Engineer: The target is a bacterial anti-sigma factor antagonist: MQIQDRKVDDILVVQPLEKRIDASVATEFKGKMVDWINTGSTRIVLDLSNVDFIDSSGLGAIVSSLKTIGNNGDLVISGIKETVMSLFRLTRMNRVFQIFSSEQEAIQALSKR

The starting antibody Fv, numbered sequentially along each chain, is: VH: QVQLVQSGAEVRKPGASVTVSCKTSGYTFTNSFIVWVRQAPGQGLEWMGVIHPKFGITYFAQKFKGRVTLTRDTSTSTVFMELSSLRSDDTAIYYCARLEIEYDSSGRLTVSEFWGQGTLVTVSS VL: DIVMTQSPLSLPVTPGEAASISCRSSQSLSDSDEESYLDWYLQKPGQSPQLLIYLASNRYTGVPHRFSGSGSGTEFTLKISRVEAEDVGVYYCMQKLGDPTFGQGTKVEIK

This is the structural model for those sequences.
Amino acid sequence: MQIQDRKVDDILVVQPLEKRIDASVATEFKGKMVDWINTGSTRIVLDLSNVDFIDSSGLGAIVSSLKTIGNNGDLVISGIKETVMSLFRLTRMNRVFQIFSSEQEAIQALSKR
Amino acid sequence: QVQLVQSGAEVRKPGASVTVSCKTSGYTFTNSFIVWVRQAPGQGLEWMGVIHPKFGITYFAQKFKGRVTLTRDTSTSTVFMELSSLRSDDTAIYYCARLEIEYDSSGRLTVSEFWGQGTLVTVSS
Amino acid sequence: DIVMTQSPLSLPVTPGEAASISCRSSQSLSDSDEESYLDWYLQKPGQSPQLLIYLASNRYTGVPHRFSGSGSGTEFTLKISRVEAEDVGVYYCMQKLGDPTFGQGTKVEIK
């Protein structure tokens, strides 16, 4: 699974390069998120701007990452495409996650905390 | 195949609490969302909230925030809805439903919903 | 909350006739993704609600083709091309764009 990551101050920006976050990559994606969180990167922007498709396994991996952070940090989402937003709306995950239209907005929001 | 079985009818006095259980079978408990909806006698449907059973992540309608609690026991594949500070207008049939959302081979969203049988909760003095 | 208004509230029909139920929302049920976040449910006498149509126009698995949904923005319609006796019950629209809310229901019954 191809993922780009970078730091802006103490904020980790994670950008999957895959078009799909499905069962074929969900375990690997979750593993990388857990590793980052466990090594101290607990303020995360998940940029989904390249992602066209997320299935129930992919959504589970994203929800699992939020659970792993718990009260010790923040996980916010940016760049969500319309097909993926539909999934989030139908599951109410758009009410659980803070969602921004761009990485820049997400980084600004986390920086003000 | 997918089955949601709710606990039996309850009678409570105003000011009390009630818990309704929703036991699920025939699917993976942890990969779905359980929604709660109620229906007062002779009235329409009212959405209350949702839980992701594996992680216990929840979201509630504003009307019910502070009075409704959703929890789960993953070992028994059961979700629990507790409503506190009961009033007479909380008399209703309470339903649980399983929500699944999948993409088909063409990339279109498909929806699956499976409903419990309902639980009557009566609040009377 | 987004208010859903159904009409008619009562709809007596003769078997074999067409039936039409409308649903109006207090604001558009579309967002940037062009989906219309409106579902239709049927509650038959003594039963739990069952999904008929999701996202305005998609028939749920096993729903007969005589049921169709249409509309966008604030105006939505459920049509039953030829009503059968098993179609009696209360029909609800529900929006999922915001916190879900239901219409008041339309009782369909045989004359």
């Amino acid at each position: 699974m191809q993922i780009q990551d970078r730091k802006v101050d103490d904020i980790l920006v994670v950008q999957p390069l895959e078009k799909r976050i499905d069962a074929s990559v969900a375990t690997e994606f979750k593993g990388k998120m857990v590793d980052w969180i466990n090594t101290g990167s607990t303020r995360i922007v998940l940029d989904l701007s390249n992602v066209d498709f997320i299935d129930s396994s992919g959504l589970g991996a994203i929800v699992s990452s939020l659970k792993t952070i718990g009260n010790n940090g923040d996980l916010v989402i940016s760049g969500i495409k319309e097909t993926v937003m539909s999934l989030f709306r139908l599951t109410r995950m758009n009410r659980v996650f803070q969602i921004f239209s761009s990485e820049q907005e997400a980084i600004q929001a986390l920086s003000k905390r | 195949q997918v089955q949601l079985v709710q606990s039996g009818a309850e009678v409570r006095k105003p000011g009390a609490s009630v818990t309704v259980s929703c036991k699920t079978s025939g699917y993976t408990f942890t990969n779905s969302f359980i929604v709660w909806v109620r229906q007062a006698p002779g009235q329409g449907l009212e959405w209350m909230g949702v839980i992701h059973p594996k992680f216990g992540i929840t979201y509630f309608a504003q009307k019910f925030k502070g009075r409704v609690t959703l929890t789960r026991d993953t070992s028994t594949s059961t979700v629990f809805m507790e409503l506190s500070s009961l009033r007479s207008d909380d008399t209703a049939i309470y339903y649980c439903a399983r929500l699944e959302i999948e993409y088909d081979s063409s990339g279109r969203l498909t929806v699956s919903e499976f409903w419990g049988q309902g639980t009557l909760v009566t609040v009377s003095s | 909350d987004i208010v859903m208004t159904q009409s008619p509230l009562s709809l007596p029909v003769t078997p074999g006739e067409a039936a039409s139920i409308s649903c109006r929302s207090s604001q558009s049920l579309s967002d940037s993704d062009e989906e219309s976040y409106l579902d239709w449910y049927l509650q038959k006498p003594g039963q739990s609600p069952q999904l008929l149509i999701y996202l305005a126009s998609n028939r749920y698995t096993g729903v007969p083709h005589r049921f169709s949904g249409s509309g966008s923005g604030t105006e939505f319609t459920l049509k039953i091309s030829r009503v059968e006796a098993e179609d009696v019950g209360v029909y609800y629209c529900m929006q999922k764009l915001g916190d879900p809310t239901f219409g008041q229901g339309t009782k369909v019954e045989i004359k």

Analyst: Every structure and binding outcome here is a computational prediction, not a measurement.

Engineer: With H: and L: marking the antibody's heavy and light chains and target residues unprefixed, can I order H:isoleucine 101 to lysine plus L:aspartate 33 to arginine without losing binding?

Analyst: No, predicted binding drops sharply. H:Ile101 lies against Leu87 and Leu90, while L:Asp33 touches Glu82 and hydrogen-bonds to Ser86. The swapped antibody cannot be placed reliably, so its contacts are unknown. A charge among leucines is plausibly costly, but either swap could be responsible. We keep the starting design.

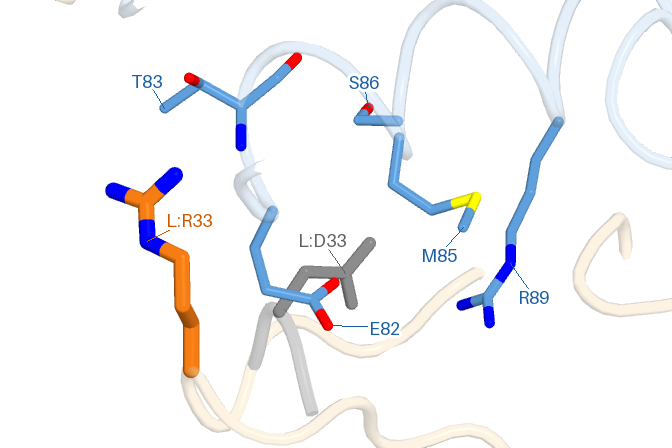
L:Aspartate 33 to arginine near Glu82, Ser86 and Arg89, with the old side chain gray, the new one orange and target residues blue. Only one of the repeated predictions is pictured each time, with dashes for its possible hydrogen bonds; the text goes by what most predictions agree on, which may be fewer bonds.

Engineer: Up, down or flat: binding after L:lysine 96 to serine and L:leucine 97 to tryptophan?

Analyst: Up, as predicted, and this becomes the working design. In CDR-L3, L:Ser96 gives up the lysine's packing on Leu90 and backbone hydrogen bond to Arg92. L:Trp97 rests against Arg89, which the leucine only grazed, and bonds to it through the backbone, though L:Asp31 loses its Arg89 salt bridge. A broad ring against arginine may help, as may shedding positive charge near these arginines.

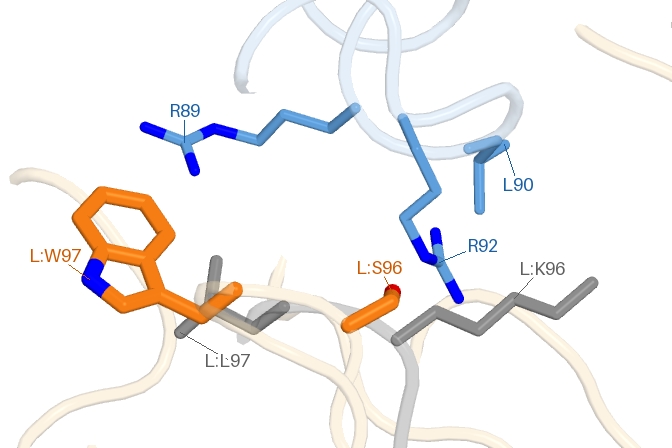
L:Leucine 97 to tryptophan and L:lysine 96 to serine, with Arg89, Leu90 and Arg92.

Engineer: Does binding survive H:phenylalanine 55 to valine and L:glycine 98 to aspartate intact?

Analyst: Yes, and it is predicted to improve greatly, so both carry forward. In CDR-H2, the smaller H:Val55 keeps Val63 and Lys67 but lets go of Gly60 and Ser64. L:Asp98 adds a salt bridge to Arg95 and a backbone hydrogen bond to Arg92, where glycine had no stable contact. Charge pairing is an appealing explanation, though the swaps' shares are unknown.

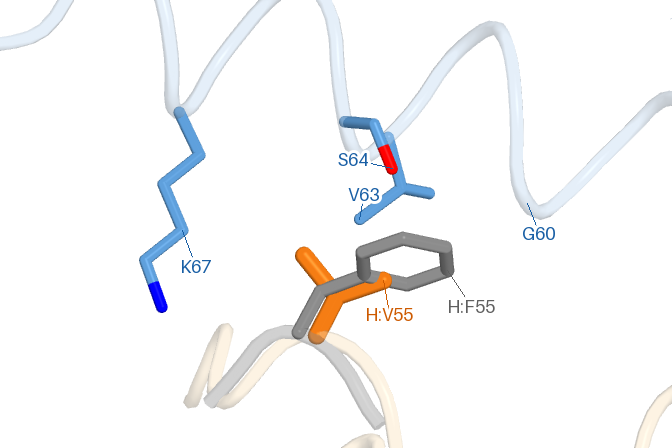
H:Phenylalanine 55 to valine, with Gly60, Val63, Ser64 and Lys67.

Engineer: Can I safely order H:valine 50 to serine?

Analyst: No, expect much weaker binding, so valine stays. H:Val50 packs against Arg92, which serine hardly reaches. L:Ser96 and L:Asp98 also lose their backbone bonds to that arginine, suggesting that valine's nonpolar bulk holds it in position for the light chain.

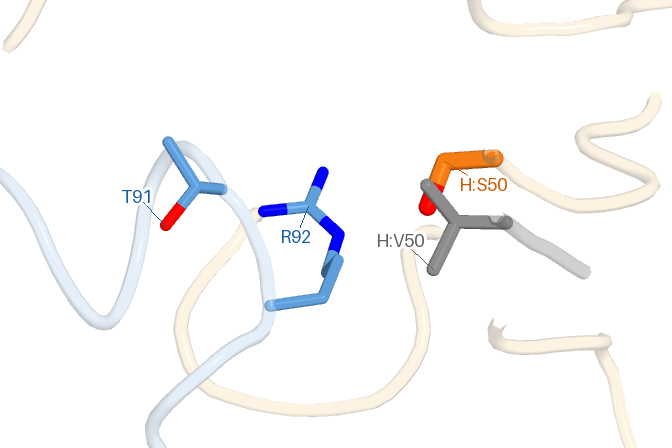
H:Valine 50 to serine, with Thr91 and Arg92.

Engineer: Which way does binding go after H:asparagine 31 to leucine and L:tryptophan 97 to aspartate?

Analyst: Far down in the prediction, so neither is kept. H:Leu31 trades a hydrogen bond to the Ser56 backbone for added packing on Leu59, Leu87 and Thr91. L:Asp97 makes a salt bridge to Arg89 but loses tryptophan's packing and backbone bond there. The new contacts apparently do not repay what is lost.

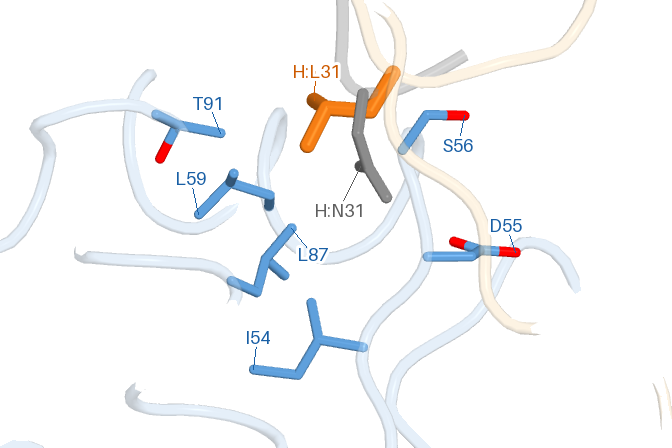
H:Asparagine 31 to leucine, with Ser56, Leu59, Leu87 and Thr91.

Engineer: Does binding hold through L:glutamate 35 to lysine?

Analyst: Yes, and modelled binding improves, making this the working design. The glutamate in CDR-L1 has no lasting contact, whereas L:Lys35 hydrogen-bonds to Ser86 and the Glu82 backbone. The loop's contacts shift too, with L:Asp31 replacing L:Glu34 beside Glu82. A positive hydrogen-bond donor probably suits an acidic loop facing an acidic target residue.

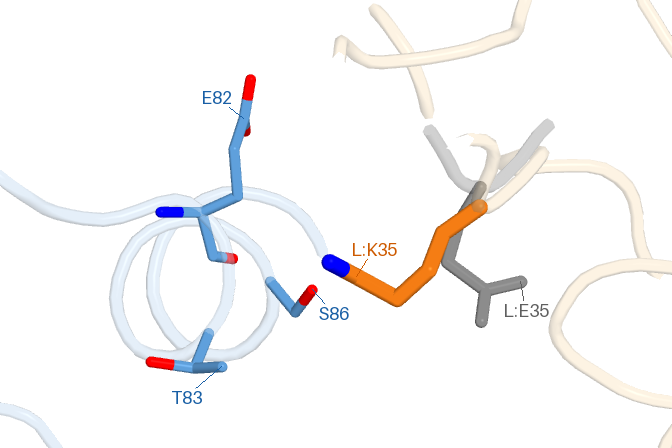
L:Glutamate 35 to lysine, with Glu82, Thr83 and Ser86.

Engineer: Can I order H:asparagine 31 to arginine with H:leucine 99 to isoleucine and keep binding?

Analyst: No, predicted binding falls, and we drop both. H:Arg31 loses asparagine's contact with Ser56, and H:Ile99 loses leucine's faint touch on Leu90 and Thr91. H:His52 picks up Thr91 and Met93, but H:Phe33 comes off Leu59 and Met93. That disturbed hydrophobic packing may be the cost.

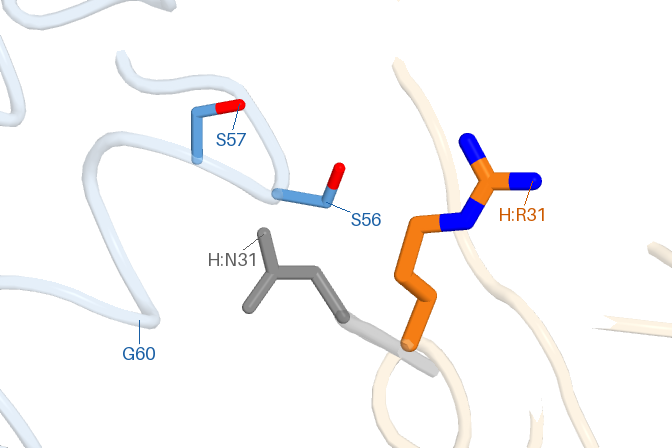
H:Asparagine 31 to arginine, with Ser56, Ser57 and Gly60.

Engineer: Up, down or flat after H:asparagine 31 to phenylalanine and H:tyrosine 59 to phenylalanine?

Analyst: Down steeply, by prediction, so the working design stands. H:Phe31 still touches Ser56. H:Phe59 keeps Arg95 and Val96 but loses Arg92, and CDR-H3 loses packing on Ile54 and Ser86. Tyrosine's hydroxyl may help seat the ring by the arginines, though this pair cannot establish that.

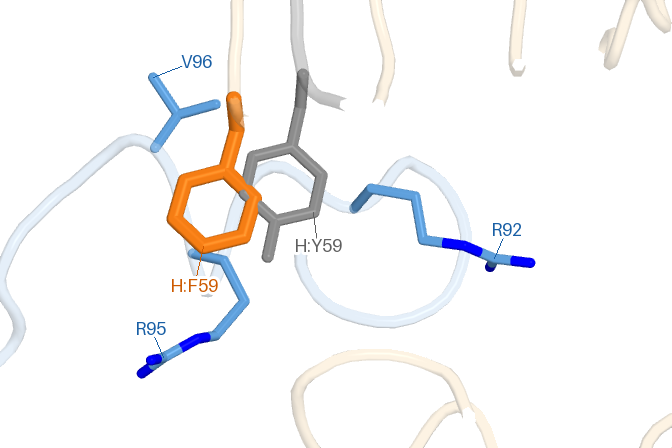
H:Tyrosine 59 to phenylalanine, with Arg92, Arg95 and Val96.

Engineer: Does binding survive L:lysine 35 to glutamine and L:aspartate 98 to glycine?

Analyst: No, it is expected to weaken, so both stay as they were. L:Gln35 keeps the Ser86 hydrogen bond but loses the one to the Glu82 backbone. L:Gly98 keeps the backbone bond to Arg92 but cannot form the Arg95 salt bridge. Each swap removes a charge that complements the nearby target surface, and either could matter.

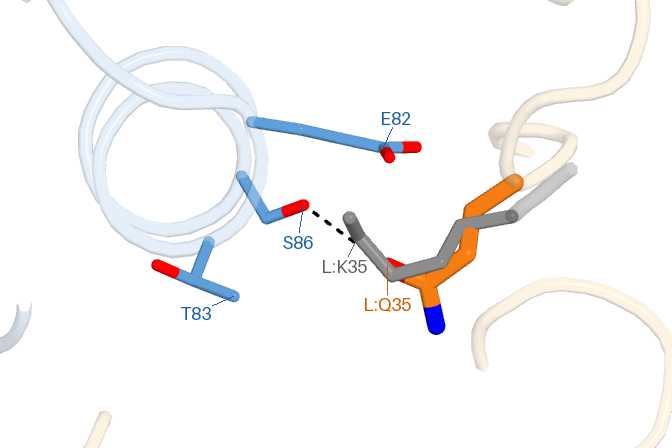
L:Lysine 35 to glutamine, with Glu82, Thr83 and Ser86.

Engineer: Can I order L:tyrosine 37 to tryptophan and L:tryptophan 97 to tyrosine without worry?

Analyst: No, binding likely drops heavily in the model, and neither carries forward. L:Trp37 still packs on Ser86, Arg89 and Leu90 but loses tyrosine's hydrogen bonds to the Ser86 side chain and backbone. L:Tyr97 preserves tryptophan's contacts with Arg89. That makes the missing hydroxyl at L:37 a suspect, without proving it.

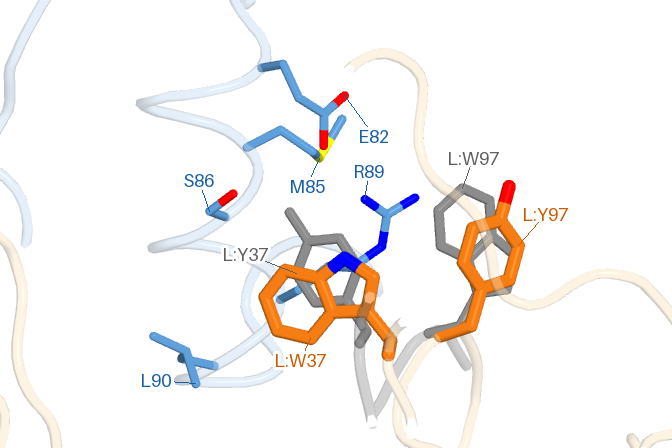
L:Tyrosine 37 to tryptophan and L:tryptophan 97 to tyrosine, with Ser86, Arg89 and Leu90.

Engineer: Up, down or flat for L:serine 30 to threonine?

Analyst: Predicted flat, and we keep serine. Neither residue holds a contact with the target, so the extra methyl group probably has little to act on.

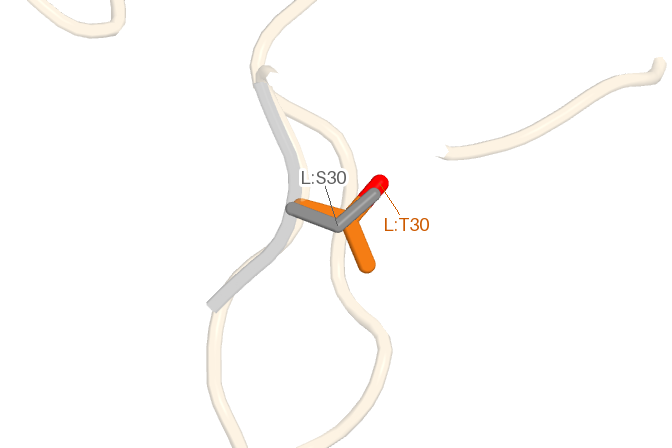
L:Serine 30 to threonine, with no target residue near enough to show.

Engineer: Does binding come through L:leucine 55 to valine and L:proline 100 to glutamate intact?

Analyst: No, computed binding is far weaker, so both are discarded. Either residue at L:55 only brushes Leu90. L:Glu100 replaces proline's packing on Arg92 with salt bridges to Arg92 and Arg95, but the antibody shifts on the target. H:Trp47 loses Arg92, and H:Phe33 loses Leu59 and Met93. Proline's rigid ring may support a fit that extra charge cannot replace.

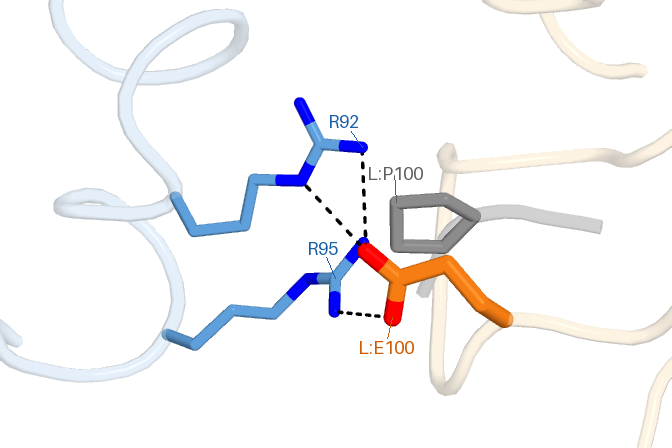
L:Proline 100 to glutamate, with Arg92 and Arg95.

Engineer: Can I order H:proline 53 to leucine and H:glycine 107 to aspartate without losing binding?

Analyst: Yes, predicted binding improves, giving a new working design. H:53 has no stable target contact either way. In CDR-H3, glycine merely skims Phe53, while H:Asp107 packs against it and forms a salt bridge with Arg20. H:Ile101 also gains a backbone hydrogen bond to Ser56. The new charge pair plausibly helps, though leucine could act indirectly through loop shape.

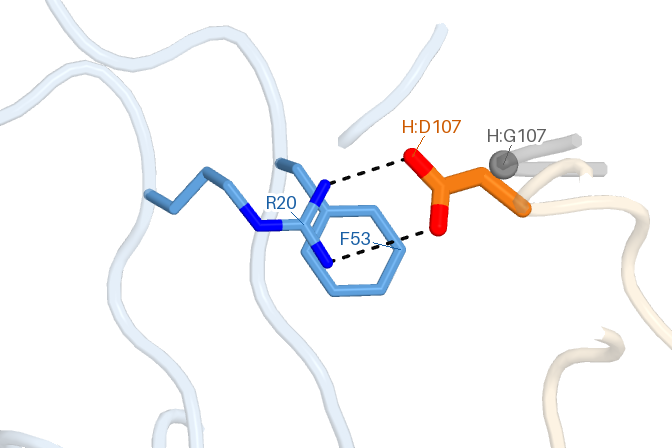
H:Glycine 107 to aspartate, with Arg20 and Phe53.

Engineer: Which way for H:asparagine 31 to lysine with L:aspartate 33 to glutamate?

Analyst: Flat in the prediction, so the working design is unchanged. H:Lys31 touches Ser56 and L:Glu33 touches Glu82, just as their predecessors do. Elsewhere, L:Ser32 gains a backbone bond to Glu82 while H:Tyr59 loses Arg92, changes that may offset each other.

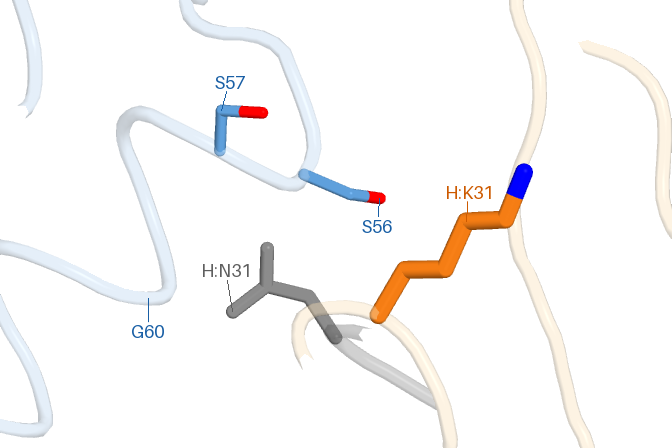
H:Asparagine 31 to lysine, with Ser56, Ser57 and Gly60.

Engineer: Does binding survive H:tyrosine 59 to glutamate and L:aspartate 31 to tyrosine?

Analyst: No, it is predicted to weaken greatly, and we keep neither. H:Glu59 still touches Arg95 and Val96 but loses the Arg92 packing and Arg95 hydrogen bond, with no salt bridge in return. L:Tyr31 leaves Glu82, but L:Asp33 now brings its own negative charge close. Both replacements of H:Tyr59 lose Arg92, hinting that ring and hydroxyl work together, though each comes with a second swap.

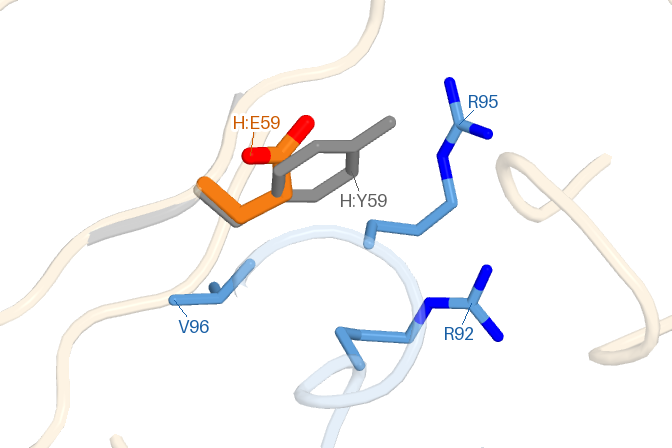
H:Tyrosine 59 to glutamate, with Arg92, Arg95 and Val96.

Engineer: Which design is best overall?

Analyst: The one carrying H:Leu53, H:Val55, H:Asp107, L:Lys35, L:Ser96, L:Trp97 and L:Asp98. It has a confidently modelled interface and is predicted to bind far better than the start: VH: QVQLVQSGAEVRKPGASVTVSCKTSGYTFTNSFIVWVRQAPGQGLEWMGVIHLKVGITYFAQKFKGRVTLTRDTSTSTVFMELSSLRSDDTAIYYCARLEIEYDSSDRLTVSEFWGQGTLVTVSS VL: DIVMTQSPLSLPVTPGEAASISCRSSQSLSDSDEKSYLDWYLQKPGQSPQLLIYLASNRYTGVPHRFSGSGSGTEFTLKISRVEAEDVGVYYCMQSWDDPTFGQGTKVEIK

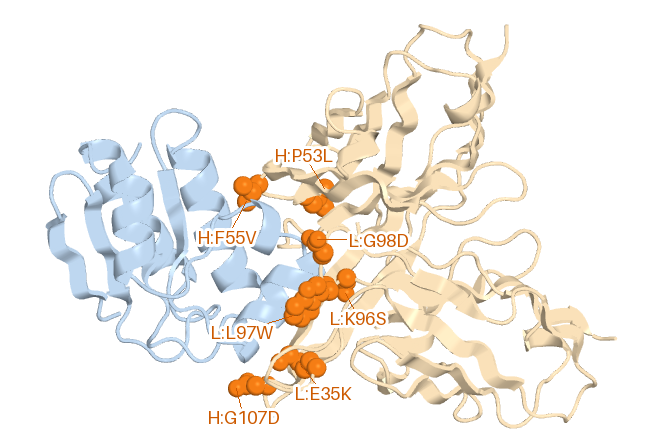
The final complex, with the target pale blue, the binder pale orange and side chains that differ from the start as orange spheres.

Engineer: What does this target want from a binder?

Analyst: The predictions favor nonpolar side chains on its hydrophobic surface: H:Phe33 on Leu59 and Met93, H:Val55 and H:Ile57 on Val63, and H:Ile101 and H:Leu109 on Leu90. They favor enclosing Arg92 with H:Trp47, H:Val50, H:Tyr59 and L:Pro100, and laying L:Trp97 against Arg89. Acids suit L:98 and L:99 facing Arg95, and H:107 facing Arg20. Ser86 takes hydrogen bonds from L:Tyr37 and L:Lys35.

They argue against shrinking H:Val50 to serine. Less certainly, since those swaps come in pairs, avoid charging H:101, replacing the tyrosines at H:59 and L:37, or trading established packing on an arginine for a salt bridge.